# Mutating a minibinder against a PhoH-like protein

The target is a PhoH-like protein from Rhodobacterales.

Target sequence: MEPRTEAQKDYVRALYENELAFGIGPAGTGKTYLAVAVGVNMFLQGHVDKIILSRPAVEAGERLGFLPGDMKEKVDPYMQPLYDALNDFLPGKQLARMMEEKTVEIAPLAFMRGRTLSHAFVVLDEAQNATSMQMKMFLTRLGEGSRMVVTGDRSQVDLPRGVQSGLKDAERLLSSIDRISFNYFTARDVVRHPLVAKIIDAYDKDAEQGG

Starting binder sequence: DYAREMFLKAAKELAKSEEERERIARAAERALERSGGKGKEYLYALVLVFAEIHGVDALERKLDQ

All structures and binding effects described here are computed, and none has been measured.

## Y42F

What happens when binder Y42, in helix 3, loses its hydroxyl?

Prediction: The mutant is expected to be a weaker binder than the starting design, which remains the baseline. The ring still lies against target M71 and Y78 but exchanges A57 and K74 for V75. The polar tip may help position it.

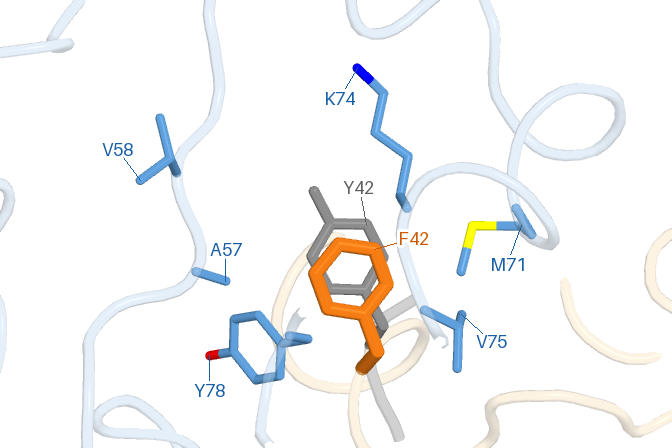
Y42F near target M71, V75 and Y78, with the old side chain gray, the new one orange and target residues blue. Here and below, any dashes link polar atoms that lie close in one sampled model; the description keeps to bonds found in a majority of the models.

## S35L, Y42Q and L43S

How does the binder fare with S35L in helix 2 plus Y42Q and L43S in helix 3?

Prediction: The combination is expected to reduce affinity. Binder position 35 trades a backbone hydrogen bond to target G65 and contact with L67 for contact with P68. Glutamine only grazes tyrosine's site, and serine loses leucine's contact with target L67. Any of these losses could contribute.

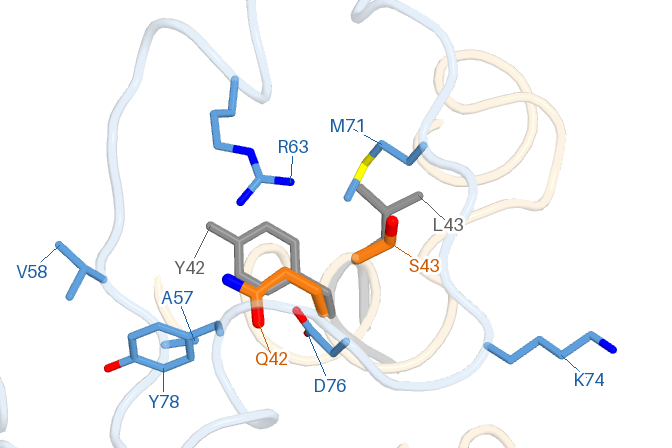
Y42Q and L43S near target A57, M71 and Y78.

## M6H

Does histidine suit binder position 6, in helix 1?

Prediction: Affinity is expected to stay about the same, and the baseline stands. Histidine keeps methionine's contact with target F111 and reaches R115, while binder Y2 and A3 also meet F111. These extra contacts bring no evident benefit.

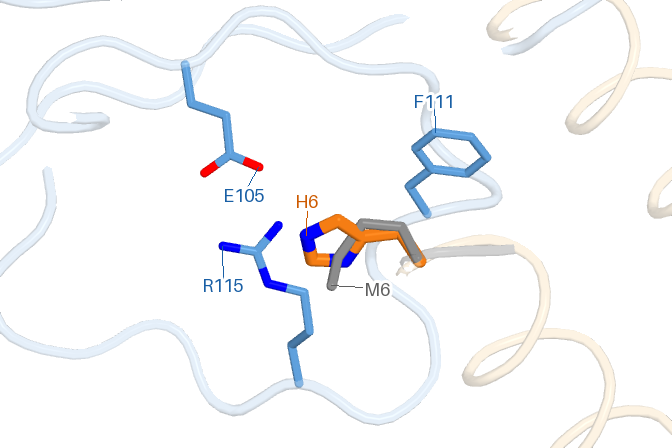
M6H beside target F111 and R115.

## Y2R

What if binder Y2, in helix 1, becomes arginine?

Prediction: This mutation is expected to hurt. Tyrosine rests against target K102 and E105 and hydrogen-bonds to the latter. Arginine loses E105 and brings a positive charge near K102, a plausible source of repulsion.

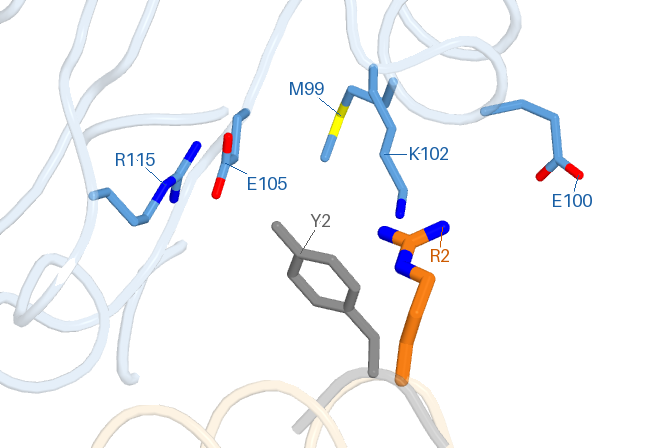
Y2R beside target K102 and E105.

## K9R, A25I and A31V

What comes of combining K9R in helix 1 with A25I and A31V in helix 2?

Prediction: Together they are expected to enhance affinity, and this mutant becomes the baseline. Where lysine only brushes target G114 and R115, arginine lies against R115 despite their shared charge, as flat guanidinium groups can. Binder I25 and V31 make no steady target contact, though they might affect the binder's own packing. No single mutation can take the credit.

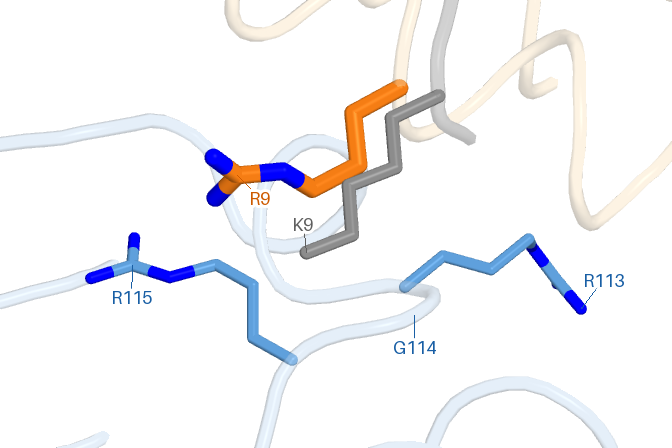
K9R near target R113, G114 and R115.

## Y42E

How does an acid at binder position 42 compare with tyrosine?

Prediction: Little change in affinity is expected, so tyrosine stays. Glutamate keeps contact with target V75 and Y78, loses A57 and forms a salt bridge with R63. That charge pair may compensate for the missing ring.

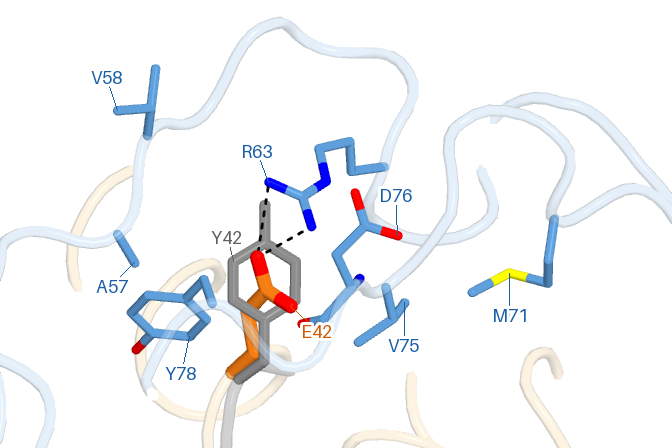
Y42E among target R63, V75 and Y78.

## A45G

What follows from removing the methyl group of binder A45, in helix 3?

Prediction: Weaker binding is expected. Alanine sits against target P108, whereas glycine only skims that residue and its surroundings. Lost packing and a more flexible helix are both plausible causes.

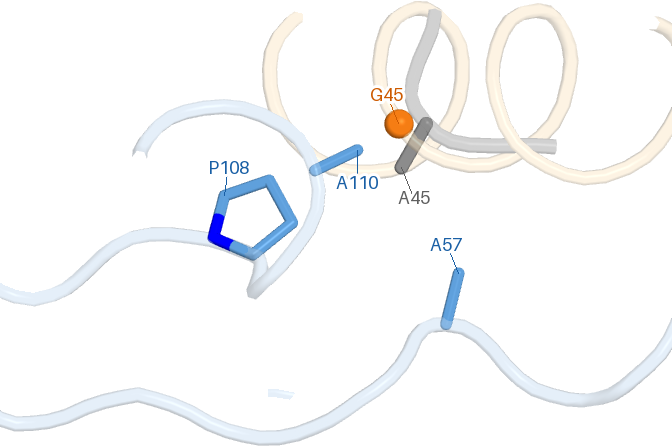
A45G facing target A57, P108 and A110.

## V31Y

What does an aromatic ring do at binder position 31, in helix 2?

Prediction: The mutant is expected to bind about as well as the baseline and is not kept. Tyrosine reaches target L64 and L67, where valine has no steady contact. Touching these leucines apparently offers little net gain.

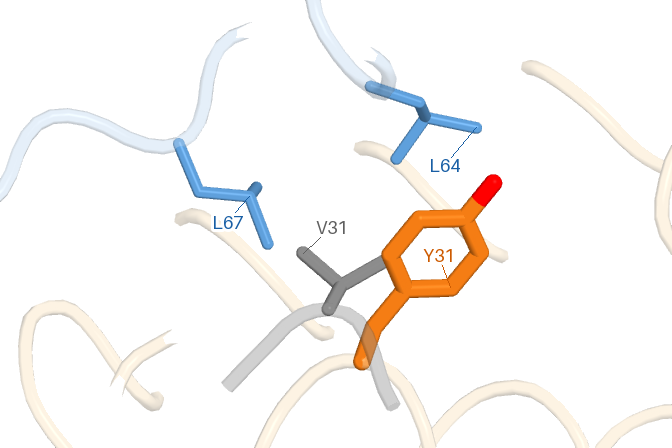
V31Y beside target L64 and L67.

## Y2R, R9Y and I53K

What if Y2R and R9Y in helix 1 accompany I53K in helix 3?

Prediction: This mutant is expected to be a much weaker binder. Binder R2 hydrogen-bonds to the backbone of target M99 instead of to E105, and binder Y9 leaves target R115 for a hydrogen bond to the G114 backbone. Lysine loses isoleucine's contact with target T131, and neighbouring binder E52 loses its hydrogen bond to target Q134. The cost may be spread across these sites.

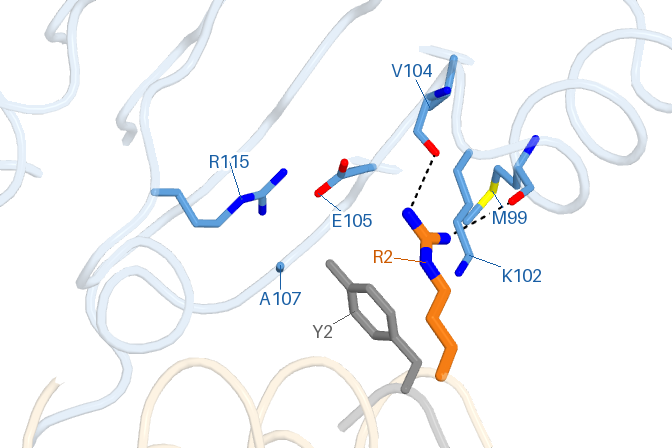
Y2R near target M99, K102 and E105.

## Y2R, E13K and R34K

How does Y2R fare alongside E13K in helix 1 and R34K in helix 2?

Prediction: The trio is expected to reduce affinity sharply. Here binder R2 forms a salt bridge with target E105 but loses K102, while binder position 34 remains peripheral. Binder K13 touches target R113 and G114 just as glutamate does. Reversing the charge beside R113 could be costly, but the contacts alone do not explain so large a drop.

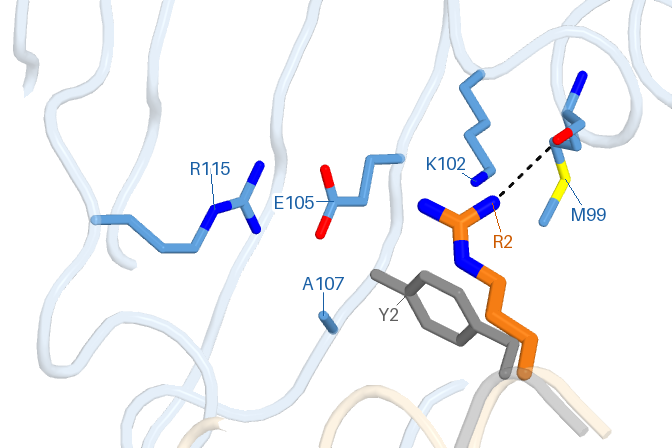
Y2R with target K102, E105 and A107.

## A45I

What happens when binder A45 grows into isoleucine?

Prediction: The mutation is expected to hurt badly. No reliable bound arrangement emerges, so the new contacts are unknown. Alongside the glycine result, this suggests that the space against target P108 fits a methyl group and little more.

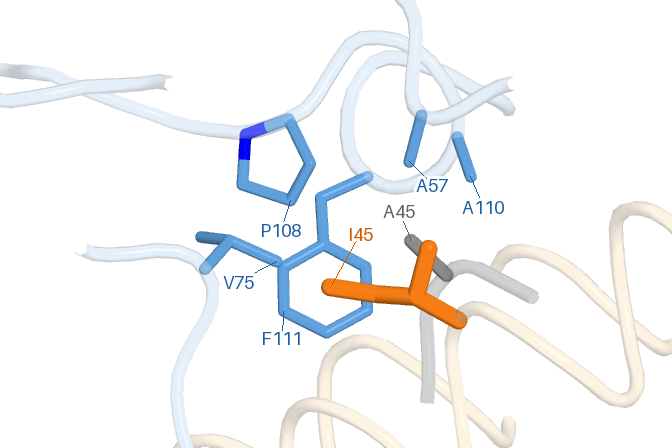
A45I with target A57, P108 and F111.

## Y2E

How does a negative charge fare at binder position 2?

Prediction: Glutamate is expected to reduce affinity. It forms a salt bridge with target K102 but gives up tyrosine's packing and its hydrogen bond to E105. Since arginine is also predicted to weaken binding, a neutral polar ring seems to suit this mixed-charge patch better than either charge.

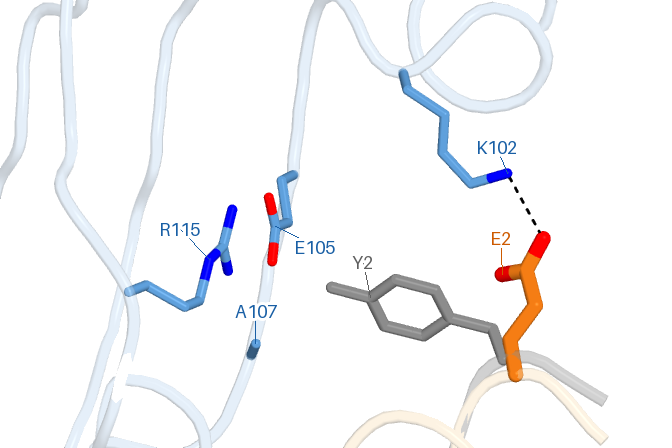
Y2E beside target K102 and E105.

## R9E

What does reversing the charge at binder position 9 do?

Prediction: A much weaker binder is expected. Although glutamate might seem a natural partner for target R115, it makes no steady target contact. Arginine's reach and packing probably outweigh the penalty of like charges.

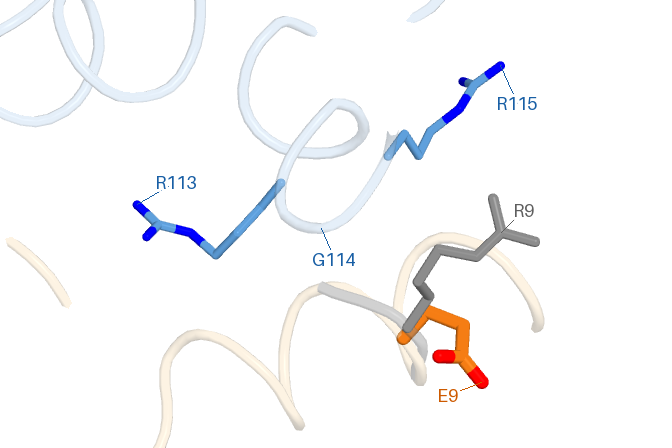
R9E near target R113, G114 and R115.

## F50Y

Does adding a hydroxyl to binder F50, in helix 3, matter?

Prediction: The mutation is expected to be roughly neutral, and phenylalanine stays. Both rings lie against target E59 and L64. Tyrosine loses contact with target G61, and its hydroxyl gains no hydrogen bond across the interface.

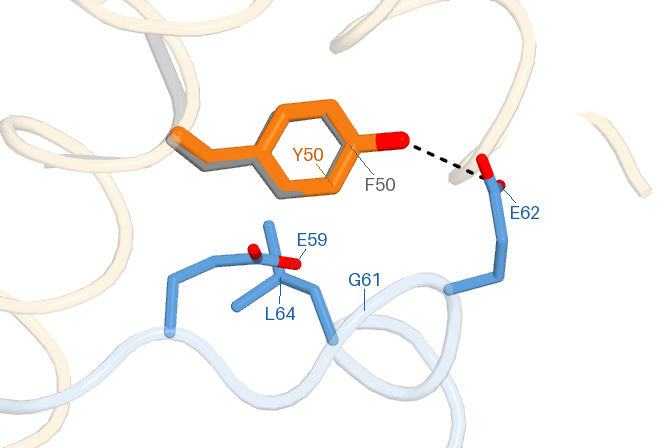
F50Y beside target E59, G61 and L64.

## R9E, A10G and E52L

What results from R9E and A10G in helix 1 together with E52L in helix 3?

Prediction: Affinity is expected to fall steeply, and the mutant cannot be placed reliably on the target. Leucine cannot reproduce binder E52's salt bridge to target R113 or hydrogen bond to Q134, and glycine may loosen helix 1. However, R9E alone is predicted to be very damaging, so the cost of the other two is unresolved.

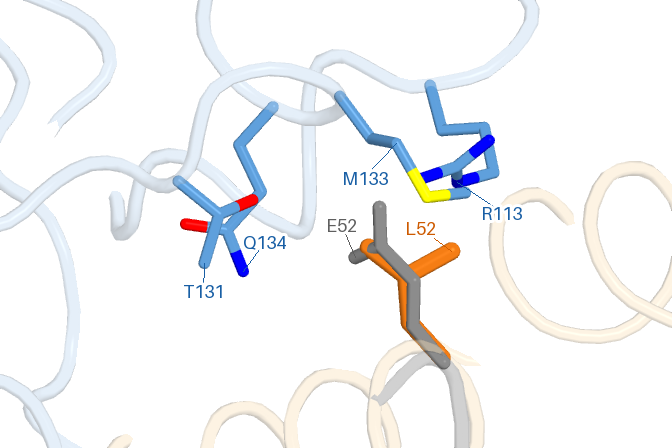
E52L, with the mutant overlaid on the baseline's pose, near target R113, T131 and Q134.

## M6N

What if binder M6 becomes the shorter, polar asparagine?

Prediction: The mutation is expected to help, and it joins the baseline. Asparagine still touches target F111, while binder R9 gains hydrogen bonds to the backbone of target F111 and R113. The benefit may be indirect: a side chain smaller than methionine or histidine could let R9 settle closer.

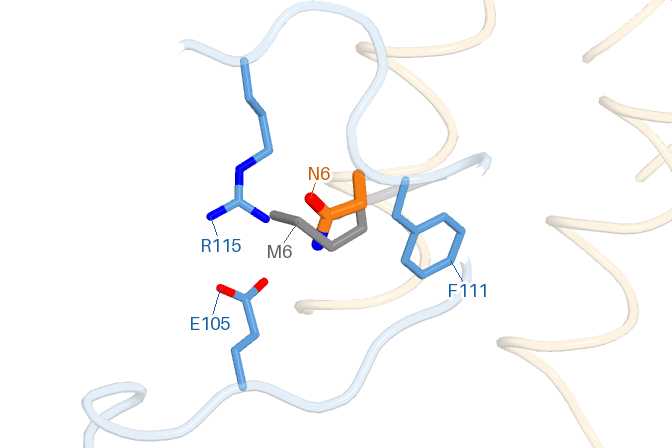
M6N beside target F111 and R115.

## E41M

How does methionine compare with glutamate at binder position 41, in helix 3?

Prediction: This mutant is expected to be a stronger binder and becomes the baseline. Methionine keeps contact with target F111 and adds P108, a nonpolar pair that probably suits it better than a carboxylate. Elsewhere, binder Y2 shifts from target F111 to A107, binder L48 gains target F111, and binder Y42 loses target A57.

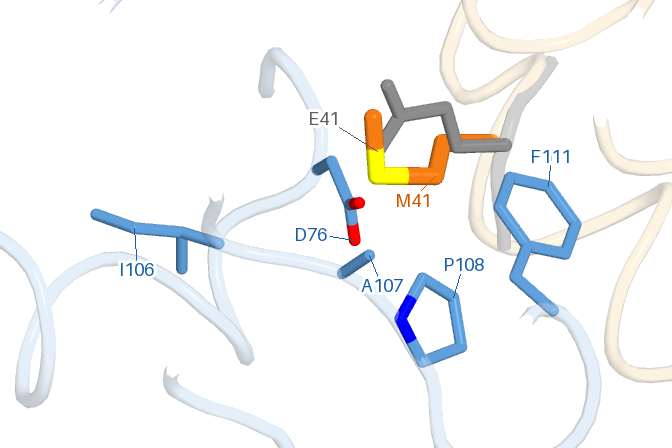
E41M against target P108 and F111.

## What does this target want from a binder?

The best design carries M6N, K9R, A25I, A31V and E41M, and is predicted to bind much more strongly than the starting design.

Final binder sequence: DYARENFLRAAKELAKSEEERERIIRAAERVLERSGGKGKMYLYALVLVFAEIHGVDALERKLDQ

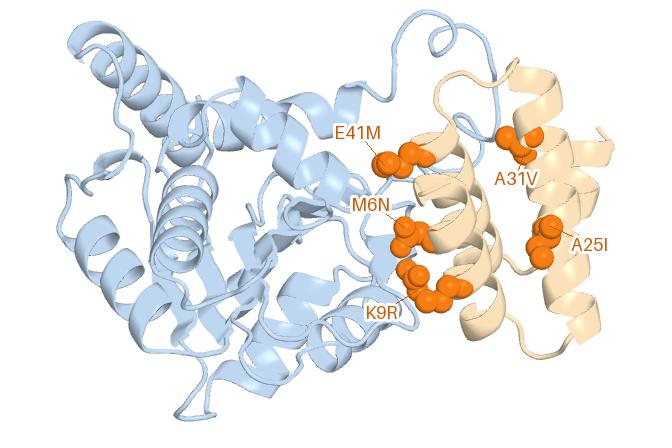
The final complex, with the target pale blue, the binder pale orange and side chains that differ from the start as orange spheres.

The predictions favor nonpolar cover for target P108, A110 and F111. Binder helix 3 supplies it through methionine at 41 and alanine at 45, supported by Y44 and L48, which are untested. At binder position 42, tyrosine and a salt-bridging glutamate fare similarly. Binder E52 bonds to target R113, T131 and Q134, with binder I53 packed alongside, although no single mutation isolates either one's value.

In helix 1, the predictions favor tyrosine at 2 against target K102 and E105, a compact asparagine at 6 beside F111, and arginine at 9 along R115.

They argue against either charge at binder position 2, glutamate at 9, phenylalanine at 42, and glycine or a bulky isoleucine at 45. Close fit appears to be a better guide here than simple charge matching, and an added contact does not by itself raise predicted affinity.